The target is ribokinase from Gammaproteobacteria, possibly just one domain of it, and the binder is an 81-residue minibinder.

Target sequence: MQNAGSLVVLGSINADHILNLQSFPTPGETVTGNHYQVAFGGKGANQAVAAGRSGANIAFIACTGDDSIGESVRQQLATDNIDITPVSVIKGESTGVALIFVNGEGENVIGIHAGANAALSRRWWKRNVSVLPTRQHY
Starting binder: LEEVLTPPEARQSIDDKLARRAALGKDNPDPFAVLEGVETDEKRGRSRATFYILRWNPERKRNEIVEEFELVYADPESLFA

Here is the predicted structure of the unmutated complex.
């Protein structure tokens, strides 16, 4: 896609907190993991990064919180050739998170909190698409 | 039987849909595509992506979805390559 004004990605942004541990805890149990990392994720963000790194000029419509994680994600997206002007910062909200446990067999258990992603309703954008793109050329 | 496209074929399909709608008149902005979701089948090496084509409606003063479609393409990480 060489025409950046012809494609927009709309979707979620998460911070993925990944803890490797031998076995999943049961209710009330504390389990110590052996590796921890934070990766930036979300279906929308992953699609936008793939497009930007492939050289396409795309705009990304999404929401983050006004937290430090949200700022880091926005900065990283900007380095991947993505127009982040349409990424909204939702005051008083946290950036979406996924808490991911991976056990010794490679299985995972995931909990999520939508956070700022909830501000981007699919029903809403279908009814109010005219307000999302404020310029003719994205 | 579902057609599985190469990434260039998938991109061309999107461009063709946009081109068919681009000549709508001097007061109507060009249409654009929104990519909303991708579901990847790594075992089969293919992805299913949902797209919408949007066009400005000057009478209602909003963009409207004029087409919704899915594309299935090989090599899910290279659609835009």
């Amino acid at each position: 896609m060489q025409n950046a004004g012809s494609l927009v990605v709309l979707g979620s942004i998460n911070a993925d907190h990944i803890l490797n541990l031998q076995s999943f805890p049961t209710p009330g149990e504390t389990v110590t993991g052996n590796h921890y990392q934070v990766a930036f994720g979300g279906k929308g963000a992953n699609q936008a990064v793939a497009a930007g790194r492939s050289g396409a000029n795309i705009a990304f419509i999404a929401c983050t919180g006004d937290d430090s994680i949200g700022e880091s994600v926005r900065q990283q997206l900007a380095t991947d050739n993505i127009d982040i002007t349409p990424v909204s910062v939702i005051k008083g909200e946290s950036t979406g998170v996924a808490l991911i446990f991976v056990n010794g067999e490679g299985e995972n258990v995931i909990g999520i909190h939508a956070g700022a992603n909830a501000a981007l309703s699919r029903r809403w954008w279908k009814r109010n698409v005219s307000v999302l793109p404020t310029r003719q050329h994205y | 039987l579902e057609e599985v496209l190469t990434p260039p074929e998938a991109r061309q399909s999107i461009d063709d849909k946009l081109a068919r709608r681009a000549a709508l008149g001097k007061d109507n902005p060009d249409p654009f595509a929104v990519l909303e979701g991708v579901e990847t089948d790594e075992k089969r090496g293919r992805s299913r992506a949902t797209f919408y084509i949007l066009r400005w409606n000057p009478e209602r003063k909003r963009n409207e979805i004029v087409e919704e479609f899915e594309l299935v393409y090989a090599d899910p990480e290279s659609l835009f390559a």

Every structure here is computed, and so is every change in binding: these are a model's expectations, and nothing was measured.

## Step 1: p.Lys61Ala

The mutation is p.Lys61Ala, on strand 4 of the binder. Lys61 only grazes the target's Ser130.

Relative to the baseline, p.Lys61Ala probably binds about the same, so the baseline stays as it was. Ala61 has no lasting contact with the target, while the backbone of the binder's Phe80 picks up a hydrogen bond to the target's Ser54. Likely reason: the lysine has very little contact to lose.

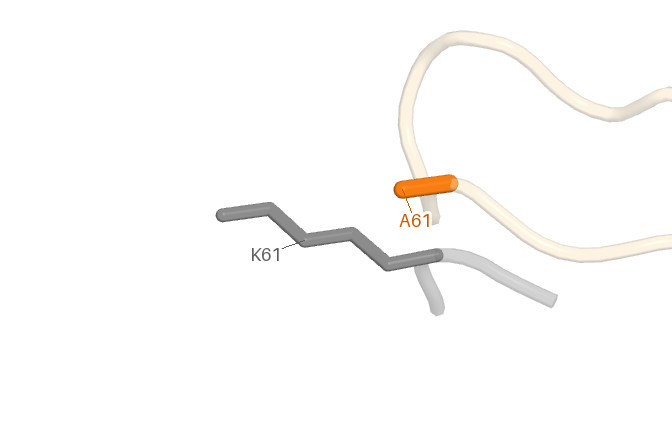
Close-up of p.Lys61Ala, with the old side chain in gray and the new one in orange; no target residue, which would be blue, is close enough to be drawn. The close-ups each come from a single predicted structure, whose polar contacts are dashed; the discussion ignores those that don't recur across predictions.

## Step 2: p.Tyr52Ala and p.Phe80Leu

Two mutations go in together, p.Tyr52Ala on strand 3 and p.Phe80Leu on helix 2. Tyr52 packs against the target's Trp125 and Lys126; Phe80 sits on its Leu7 and Ala51.

Should the binder carry p.Tyr52Ala and p.Phe80Leu, its predicted affinity for the target will fall. The baseline is kept. The model doesn't settle on a placement for either new side chain. Both mutations remove an aromatic ring, which probably costs packing, but the pair can't be split into separate effects.

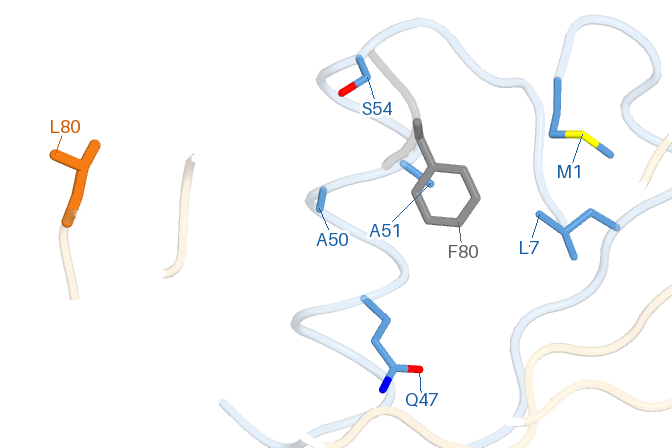
Close-up of p.Phe80Leu, laid onto the earlier design's pose, near target residues Leu7, Gln47, Ala51 and Ser54.

## Step 3: p.Arg11Tyr and p.Ile14Phe

Helix 1 takes p.Arg11Tyr and p.Ile14Phe. Arg11 brushes the target's Met1, and Ile14 has no lasting contact.

Honestly, the p.Arg11Tyr and p.Ile14Phe double mutant looks like a step backward in the predictions, and the baseline doesn't change. Neither new ring gets a reliable position. The old contacts are too thin to explain the loss.

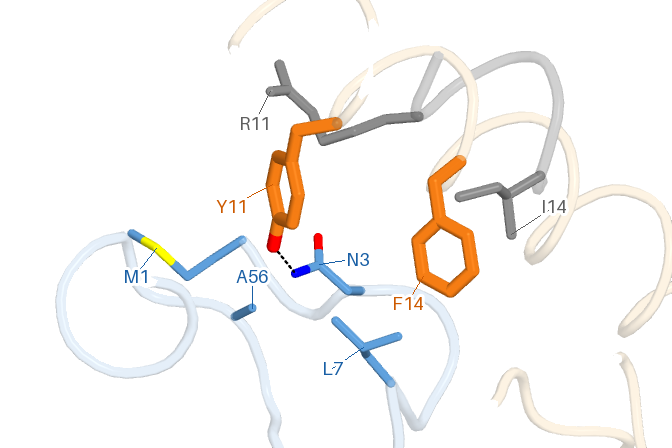
Close-up of p.Arg11Tyr and p.Ile14Phe near target residues Met1, Asn3, Leu7 and Ala56.

## Step 4: p.Glu36Arg

On strand 1, the mutation is p.Glu36Arg. Glu36 forms a salt bridge with the target's Arg122.

Introduce p.Glu36Arg and what you get is a predicted decline in binding, so Glu36 stays. Where Arg36 points is uncertain. The likely reason is charge: an attractive pair is replaced by two positive side chains in the same neighborhood.

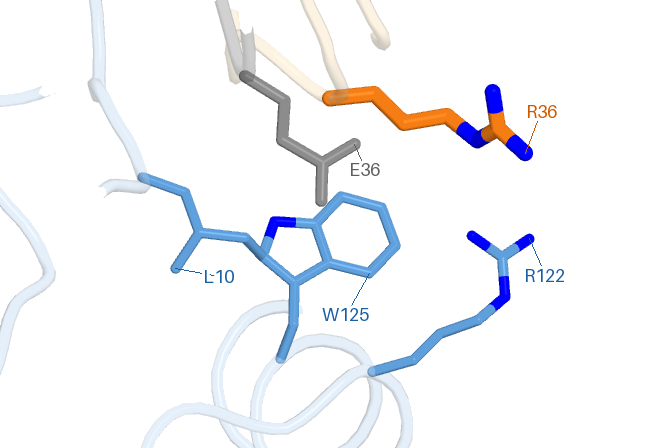
Close-up of p.Glu36Arg near target residues Leu10, Arg122 and Trp125.

## Step 5: p.Tyr52Gly, p.Asn63Trp and p.Phe80Gln

Three mutations this time: p.Tyr52Gly, p.Asn63Trp and p.Phe80Gln. Tyr52 packs on the target's Trp125 and Lys126, Asn63 (strand 4) on its Val129, and Phe80 on its Leu7 and Ala51.

The p.Tyr52Gly, p.Asn63Trp and p.Phe80Gln variant's predicted binding to the target underperforms the baseline, which carries on unchanged. None of the three replacements has a dependable placement. Two aromatic rings are gone again, a plausible cause, though the share due to Trp63 is unknown.

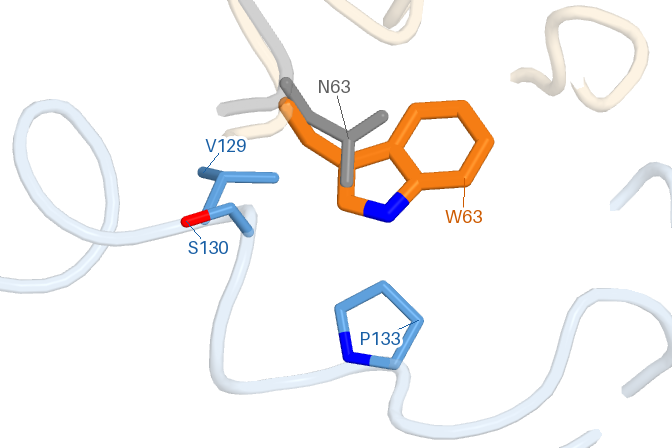
Close-up of p.Asn63Trp, laid onto the earlier design's pose, near target residues Val129, Ser130 and Pro133.

## Step 6: p.Gly37Asn

The mutation is p.Gly37Asn, in the loop after strand 1. Gly37 makes no lasting contact with the target.

p.Gly37Asn, predicted call: better. Asn37 joins the baseline. It has no steady contact of its own either; the visible gain is Phe80 now packing on the target's Ile58. The contacts don't really explain the result.

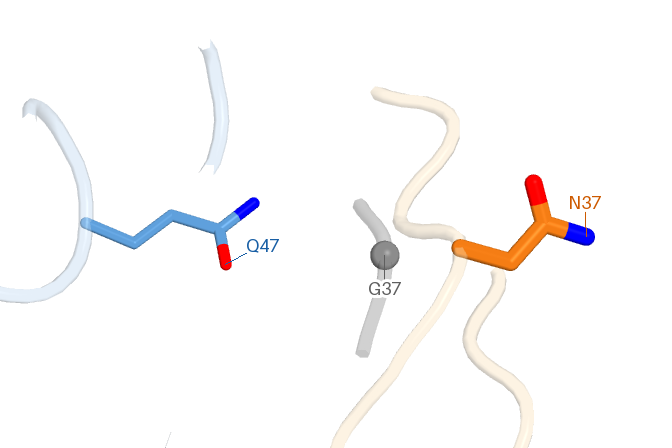
Close-up of p.Gly37Asn near target residue Gln47.

## Step 7: p.Pro29Ala and p.Tyr52His

Here p.Pro29Ala, in a loop, comes with p.Tyr52His. Pro29 lightly touches the target's Leu132 and Gln136, and Tyr52 packs on its Trp125.

Relative to the baseline, p.Pro29Ala plus p.Tyr52His probably binds much worse, and neither is kept. Both new side chains are left without a clear position. Histidine is smaller and more polar than tyrosine, so it may suit Trp125 less well, but Pro29 changes too and could share the blame.

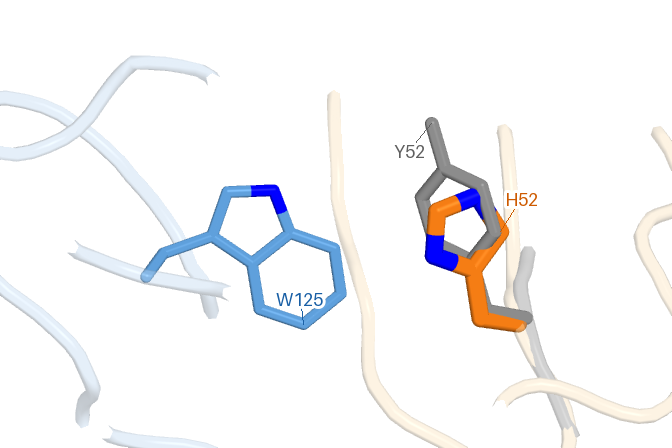
Close-up of p.Tyr52His, laid onto the earlier design's pose, near target residue Trp125.

## Step 8: p.Asp30Tyr and p.Phe51Trp

The pair is p.Asp30Tyr, in a loop, and p.Phe51Trp, on strand 3. Asp30 hydrogen-bonds the target's Gln136 through its backbone, while Phe51 packs on its Leu7.

Should the binder carry p.Asp30Tyr and p.Phe51Trp, its affinity for the target is expected to fall, so the baseline holds. Neither replacement is placed clearly. Both are bulkier than what they replace and may not fit, though that is a guess for the pair as a whole.

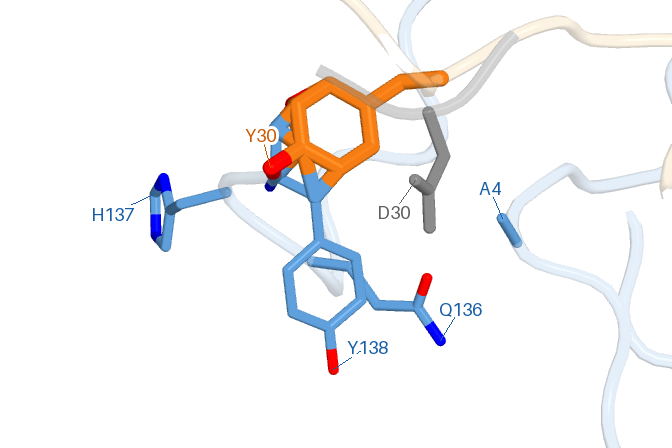
Close-up of p.Asp30Tyr near target residues Ala4, Gln136, His137 and Tyr138.

## Step 9: p.Phe32Pro

A single mutation on strand 1, p.Phe32Pro. Phe32 packs on the target's Ser6, Val8, Pro133 and Gln136.

Honestly, the p.Phe32Pro mutant looks like a step backward by prediction, and Phe32 stays. Pro32 just grazes Ser6, and the whole pose shifts. Ala33 loses its backbone hydrogen bonds with the target's Ser6 and Val8, and Val34 loses Leu10; Glu36 and Val38 form new backbone bonds further along. Proline has no backbone N-H and lacks the aromatic ring, which probably makes it a poor fit in this strand.

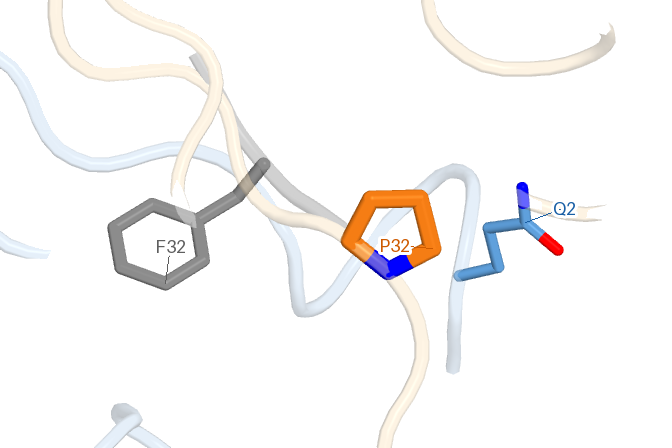
Close-up of p.Phe32Pro, with the old binder laid onto the new pose, near target residue Gln2.

## Step 10: p.Asp30Pro and p.Ala81Arg

Two loop mutations, p.Asp30Pro and p.Ala81Arg. The backbone of Asp30 hydrogen-bonds the target's Gln136; Ala81 has no lasting contact.

Introduce p.Asp30Pro and p.Ala81Arg and what you get is a predicted improvement in binding. Both enter the baseline. Oddly, contacts are only lost: the bond to Gln136 goes, as does Phe32's packing on that same residue, and neither new side chain holds on to the target. The contacts leave this gain unexplained.

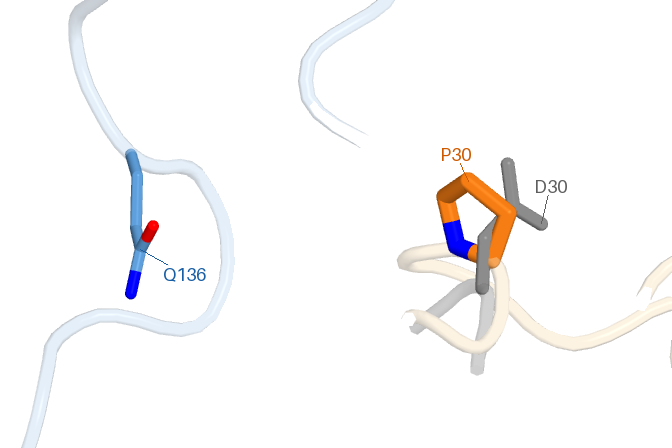
Close-up of p.Asp30Pro near target residue Gln136.

## Step 11: p.Val34Ser and p.Phe80Leu

p.Val34Ser, on strand 1, is combined with p.Phe80Leu. Val34 packs on the target's Leu10, Ile61 and Trp125; Phe80 on its Leu7, Val9, Ala51 and Ile58.

The p.Val34Ser and p.Phe80Leu variant's predicted binding to the target underperforms the baseline by a wide margin, so both are dropped. The model commits to no position for Ser34 or Leu80. Serine is small and polar, and leucine has no ring, so greasy packing is probably lost at both sites.

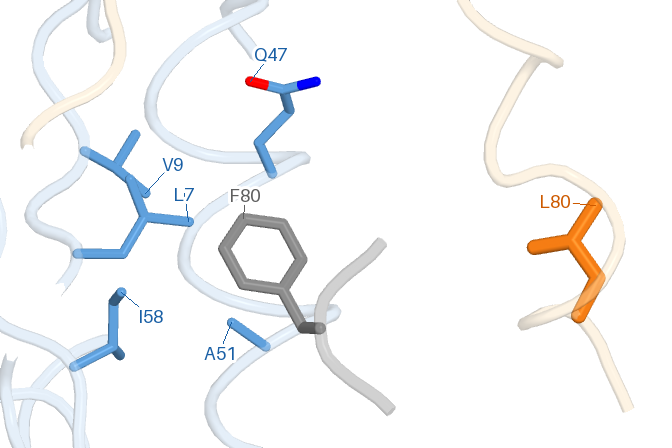
Close-up of p.Phe80Leu, laid onto the earlier design's pose, near target residues Leu7, Val9, Gln47, Ala51 and Ile58.

## Step 12: p.Leu54Val and p.Ile65Leu

The mutations are p.Leu54Val on strand 3 and p.Ile65Leu on strand 4. Leu54 skims the target's Val129, and Ile65 packs on its Trp125 and Lys126.

p.Leu54Val with p.Ile65Leu, predicted call: no real difference. The baseline stays put. Val54 now packs on Val129, and Leu65 keeps both of the old contacts. These are swaps among similar greasy side chains, which probably explains the tolerance.

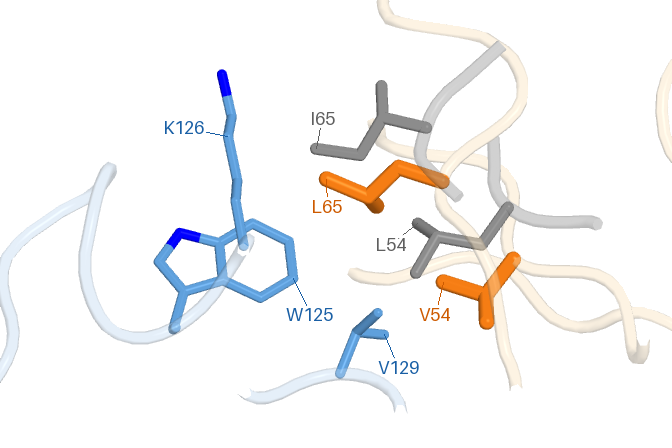
Close-up of p.Leu54Val and p.Ile65Leu near target residues Trp125, Lys126 and Val129.

## Step 13: p.Asp15Leu, p.Phe32Leu and p.Asn37Tyr

Three mutations: p.Asp15Leu, p.Phe32Leu and p.Asn37Tyr. Asp15 (helix 1) has no lasting contact, Phe32 packs on the target's Ser6 and Val8, and Asn37 lightly touches its Leu10, Lys43 and Gln47.

Relative to the baseline, the p.Asp15Leu, p.Phe32Leu and p.Asn37Tyr triple probably binds far worse, and it is set aside. Leu32 keeps only Ser6, Tyr37 just brushes Lys43, and the pose moves. Phe51 also comes off Leu7, and Phe80 off Val9. Losing the ring at 32 may contribute, but the three mutations can't be separated.

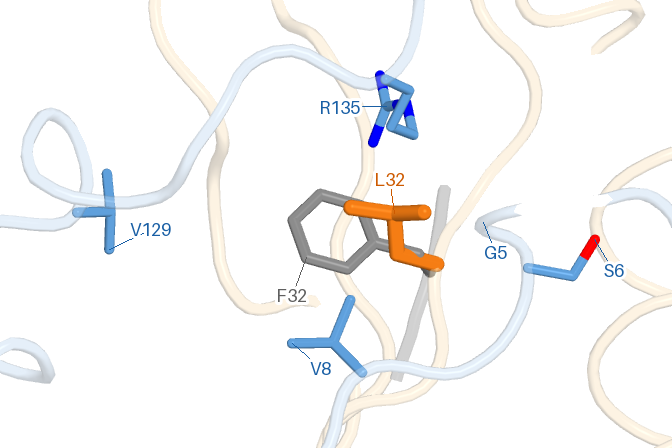
Close-up of p.Phe32Leu near target residues Gly5, Ser6, Val8, Val129 and Arg135.

## Step 14: p.Asn63Ile, p.Phe80Tyr and p.Arg81Met

This set is p.Asn63Ile, p.Phe80Tyr and p.Arg81Met. Asn63 lightly touches the target's Val129, Ser130 and Leu132, Phe80 packs on its Leu7, Val9, Ala51 and Ile58, and Arg81 has no lasting contact.

Should the binder carry p.Asn63Ile, p.Phe80Tyr and p.Arg81Met, its predicted affinity for the target will fall sharply. The baseline is untouched. Tyr80 loses all of Phe80's steady contacts, and Ile63 only grazes Lys126 and Val129. Tyrosine's extra hydroxyl may sit badly among greasy residues, though the other two changes cloud the picture.

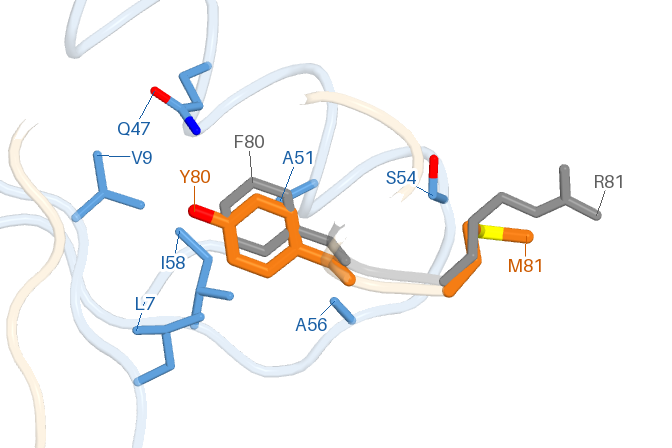
Close-up of p.Phe80Tyr and p.Arg81Met near target residues Leu7, Val9, Gln47, Ala51 and Ile58.

## Step 15: p.Leu1Ser, p.Val38Pro and p.Glu77Ala

The three mutations are p.Leu1Ser, p.Val38Pro and p.Glu77Ala. Leu1 makes no lasting contact, Val38 (loop) grazes the target's Lys43, and Glu77 (helix 2) packs on its Ala50.

Honestly, the p.Leu1Ser, p.Val38Pro and p.Glu77Ala mutant looks like an improvement in the model, and all three join the baseline. Pro38 packs on Gln47, and Ala77 stays on Ala50. Next door, Asn37 gains a backbone pairing with Leu10, packing on Gly11 and a side-chain hydrogen bond to the backbone of Ser12. Those loop contacts may account for the gain, but no single mutation can claim it.

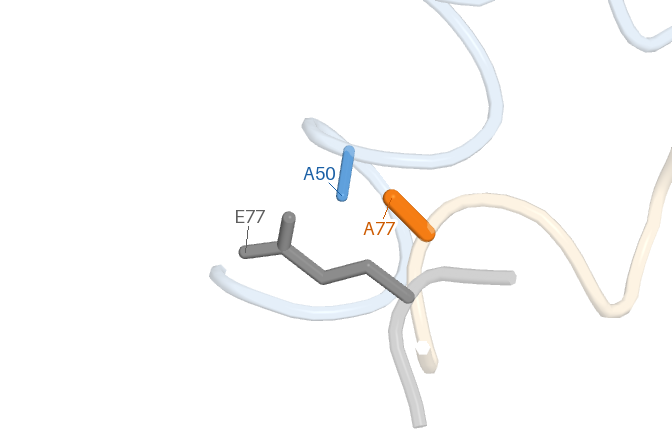
Close-up of p.Glu77Ala near target residue Ala50.

## Step 16: p.Pro7Gly and p.Leu54Val

p.Pro7Gly, on helix 1, joins a returning p.Leu54Val. Pro7 has no lasting contact, and Leu54 now packs on the target's Trp125.

Introduce p.Pro7Gly and p.Leu54Val and what you get is a predicted improvement in binding. Both go into the baseline. Val54 still packs on Trp125, while Ile14 and Ala33 gain packing on Leu7, and Glu39 on Lys43. The gains lie away from both mutated side chains, so how they arise is unclear.

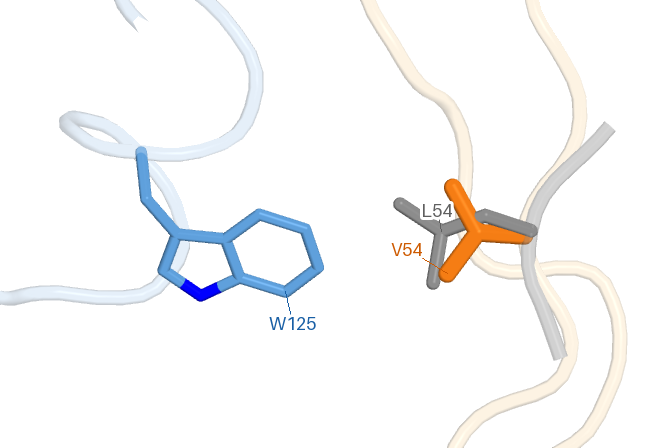
Close-up of p.Leu54Val near target residue Trp125.

## Step 17: p.Trp56Phe

The mutation is p.Trp56Phe, on strand 3. Trp56 packs on the target's Val131.

The p.Trp56Phe variant's predicted binding to the target underperforms the baseline, so Trp56 stays. Phe56 merely grazes Leu132. Arg11 and Ile14 lose their packing on Leu7, and Asn37 loses a hydrogen bond to Ser12. The smaller ring probably can't cover Val131 as well.

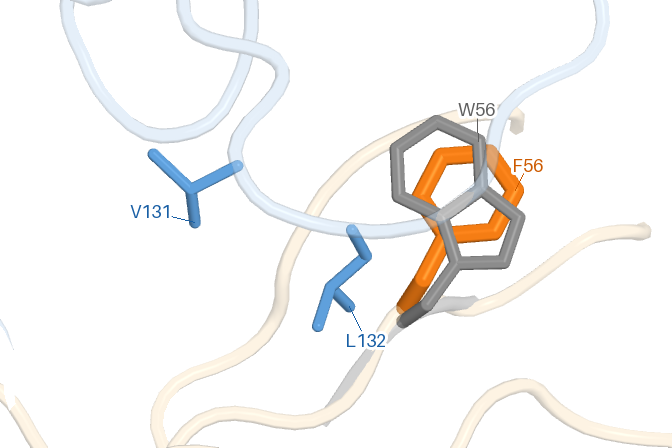
Close-up of p.Trp56Phe near target residues Val131 and Leu132.

## Where it ends up

The best design overall is the one from step 16. It carries p.Leu1Ser, p.Pro7Gly, p.Asp30Pro, p.Gly37Asn, p.Val38Pro, p.Leu54Val, p.Glu77Ala and p.Ala81Arg, and is predicted to bind far better than the start.

Final binder: SEEVLTGPEARQSIDDKLARRAALGKDNPPPFAVLENPETDEKRGRSRATFYIVRWNPERKRNEIVEEFELVYADPASLFR

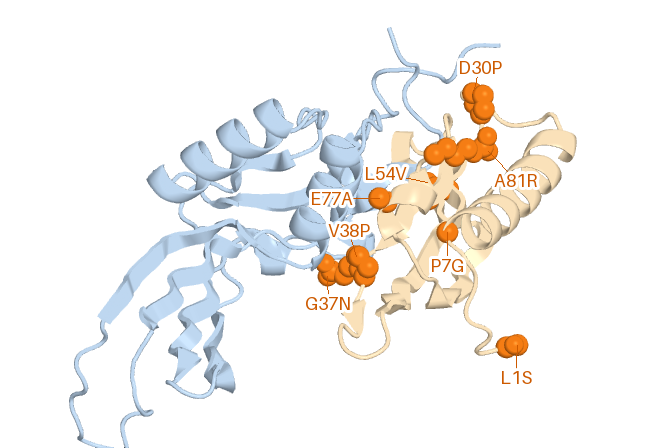
The whole final complex, target in pale blue and binder in pale orange, with the side chains that differ from the start as orange spheres.

## What this target wants from a binder

The predictions favor a greasy, aromatic core. Position 80 faces the target's Leu7, Val9, Ala51 and Ile58, and Phe is the one to keep: Leu, Gln and Tyr all appear only in variants predicted to be worse, though never alone. Position 52, against Trp125, looks similar, with Ala, Gly and His all in losing combinations. Trp56 over Val131 has cleaner support, since Phe was tried there by itself.

On strand 1, keep Phe32 on Ser6 and Val8, and avoid proline there, because Ala33 next door pairs with the target's backbone. Val34 should probably stay greasy. Positions 54 and 65 are more forgiving, as long as the side chain is a similar aliphatic one.

Mind the charge. The target shows Lys43, Arg122, Lys126 and Arg127, so acidic side chains suit this side: in the final model Glu39 pairs with Lys43 and Glu68 with Arg122. Arginine at 36 is predicted to hurt. The binder's Arg62 still sits near Arg127, a like-charge contact that no step tests.

In the loop, Asn37 is favored over Gly, and it ends up bonded to Leu10 and Ser12 with Pro38 beside it. Pro30 and Arg81 arrived together without contacts to explain them, so treat them as a useful pair, not as a rule.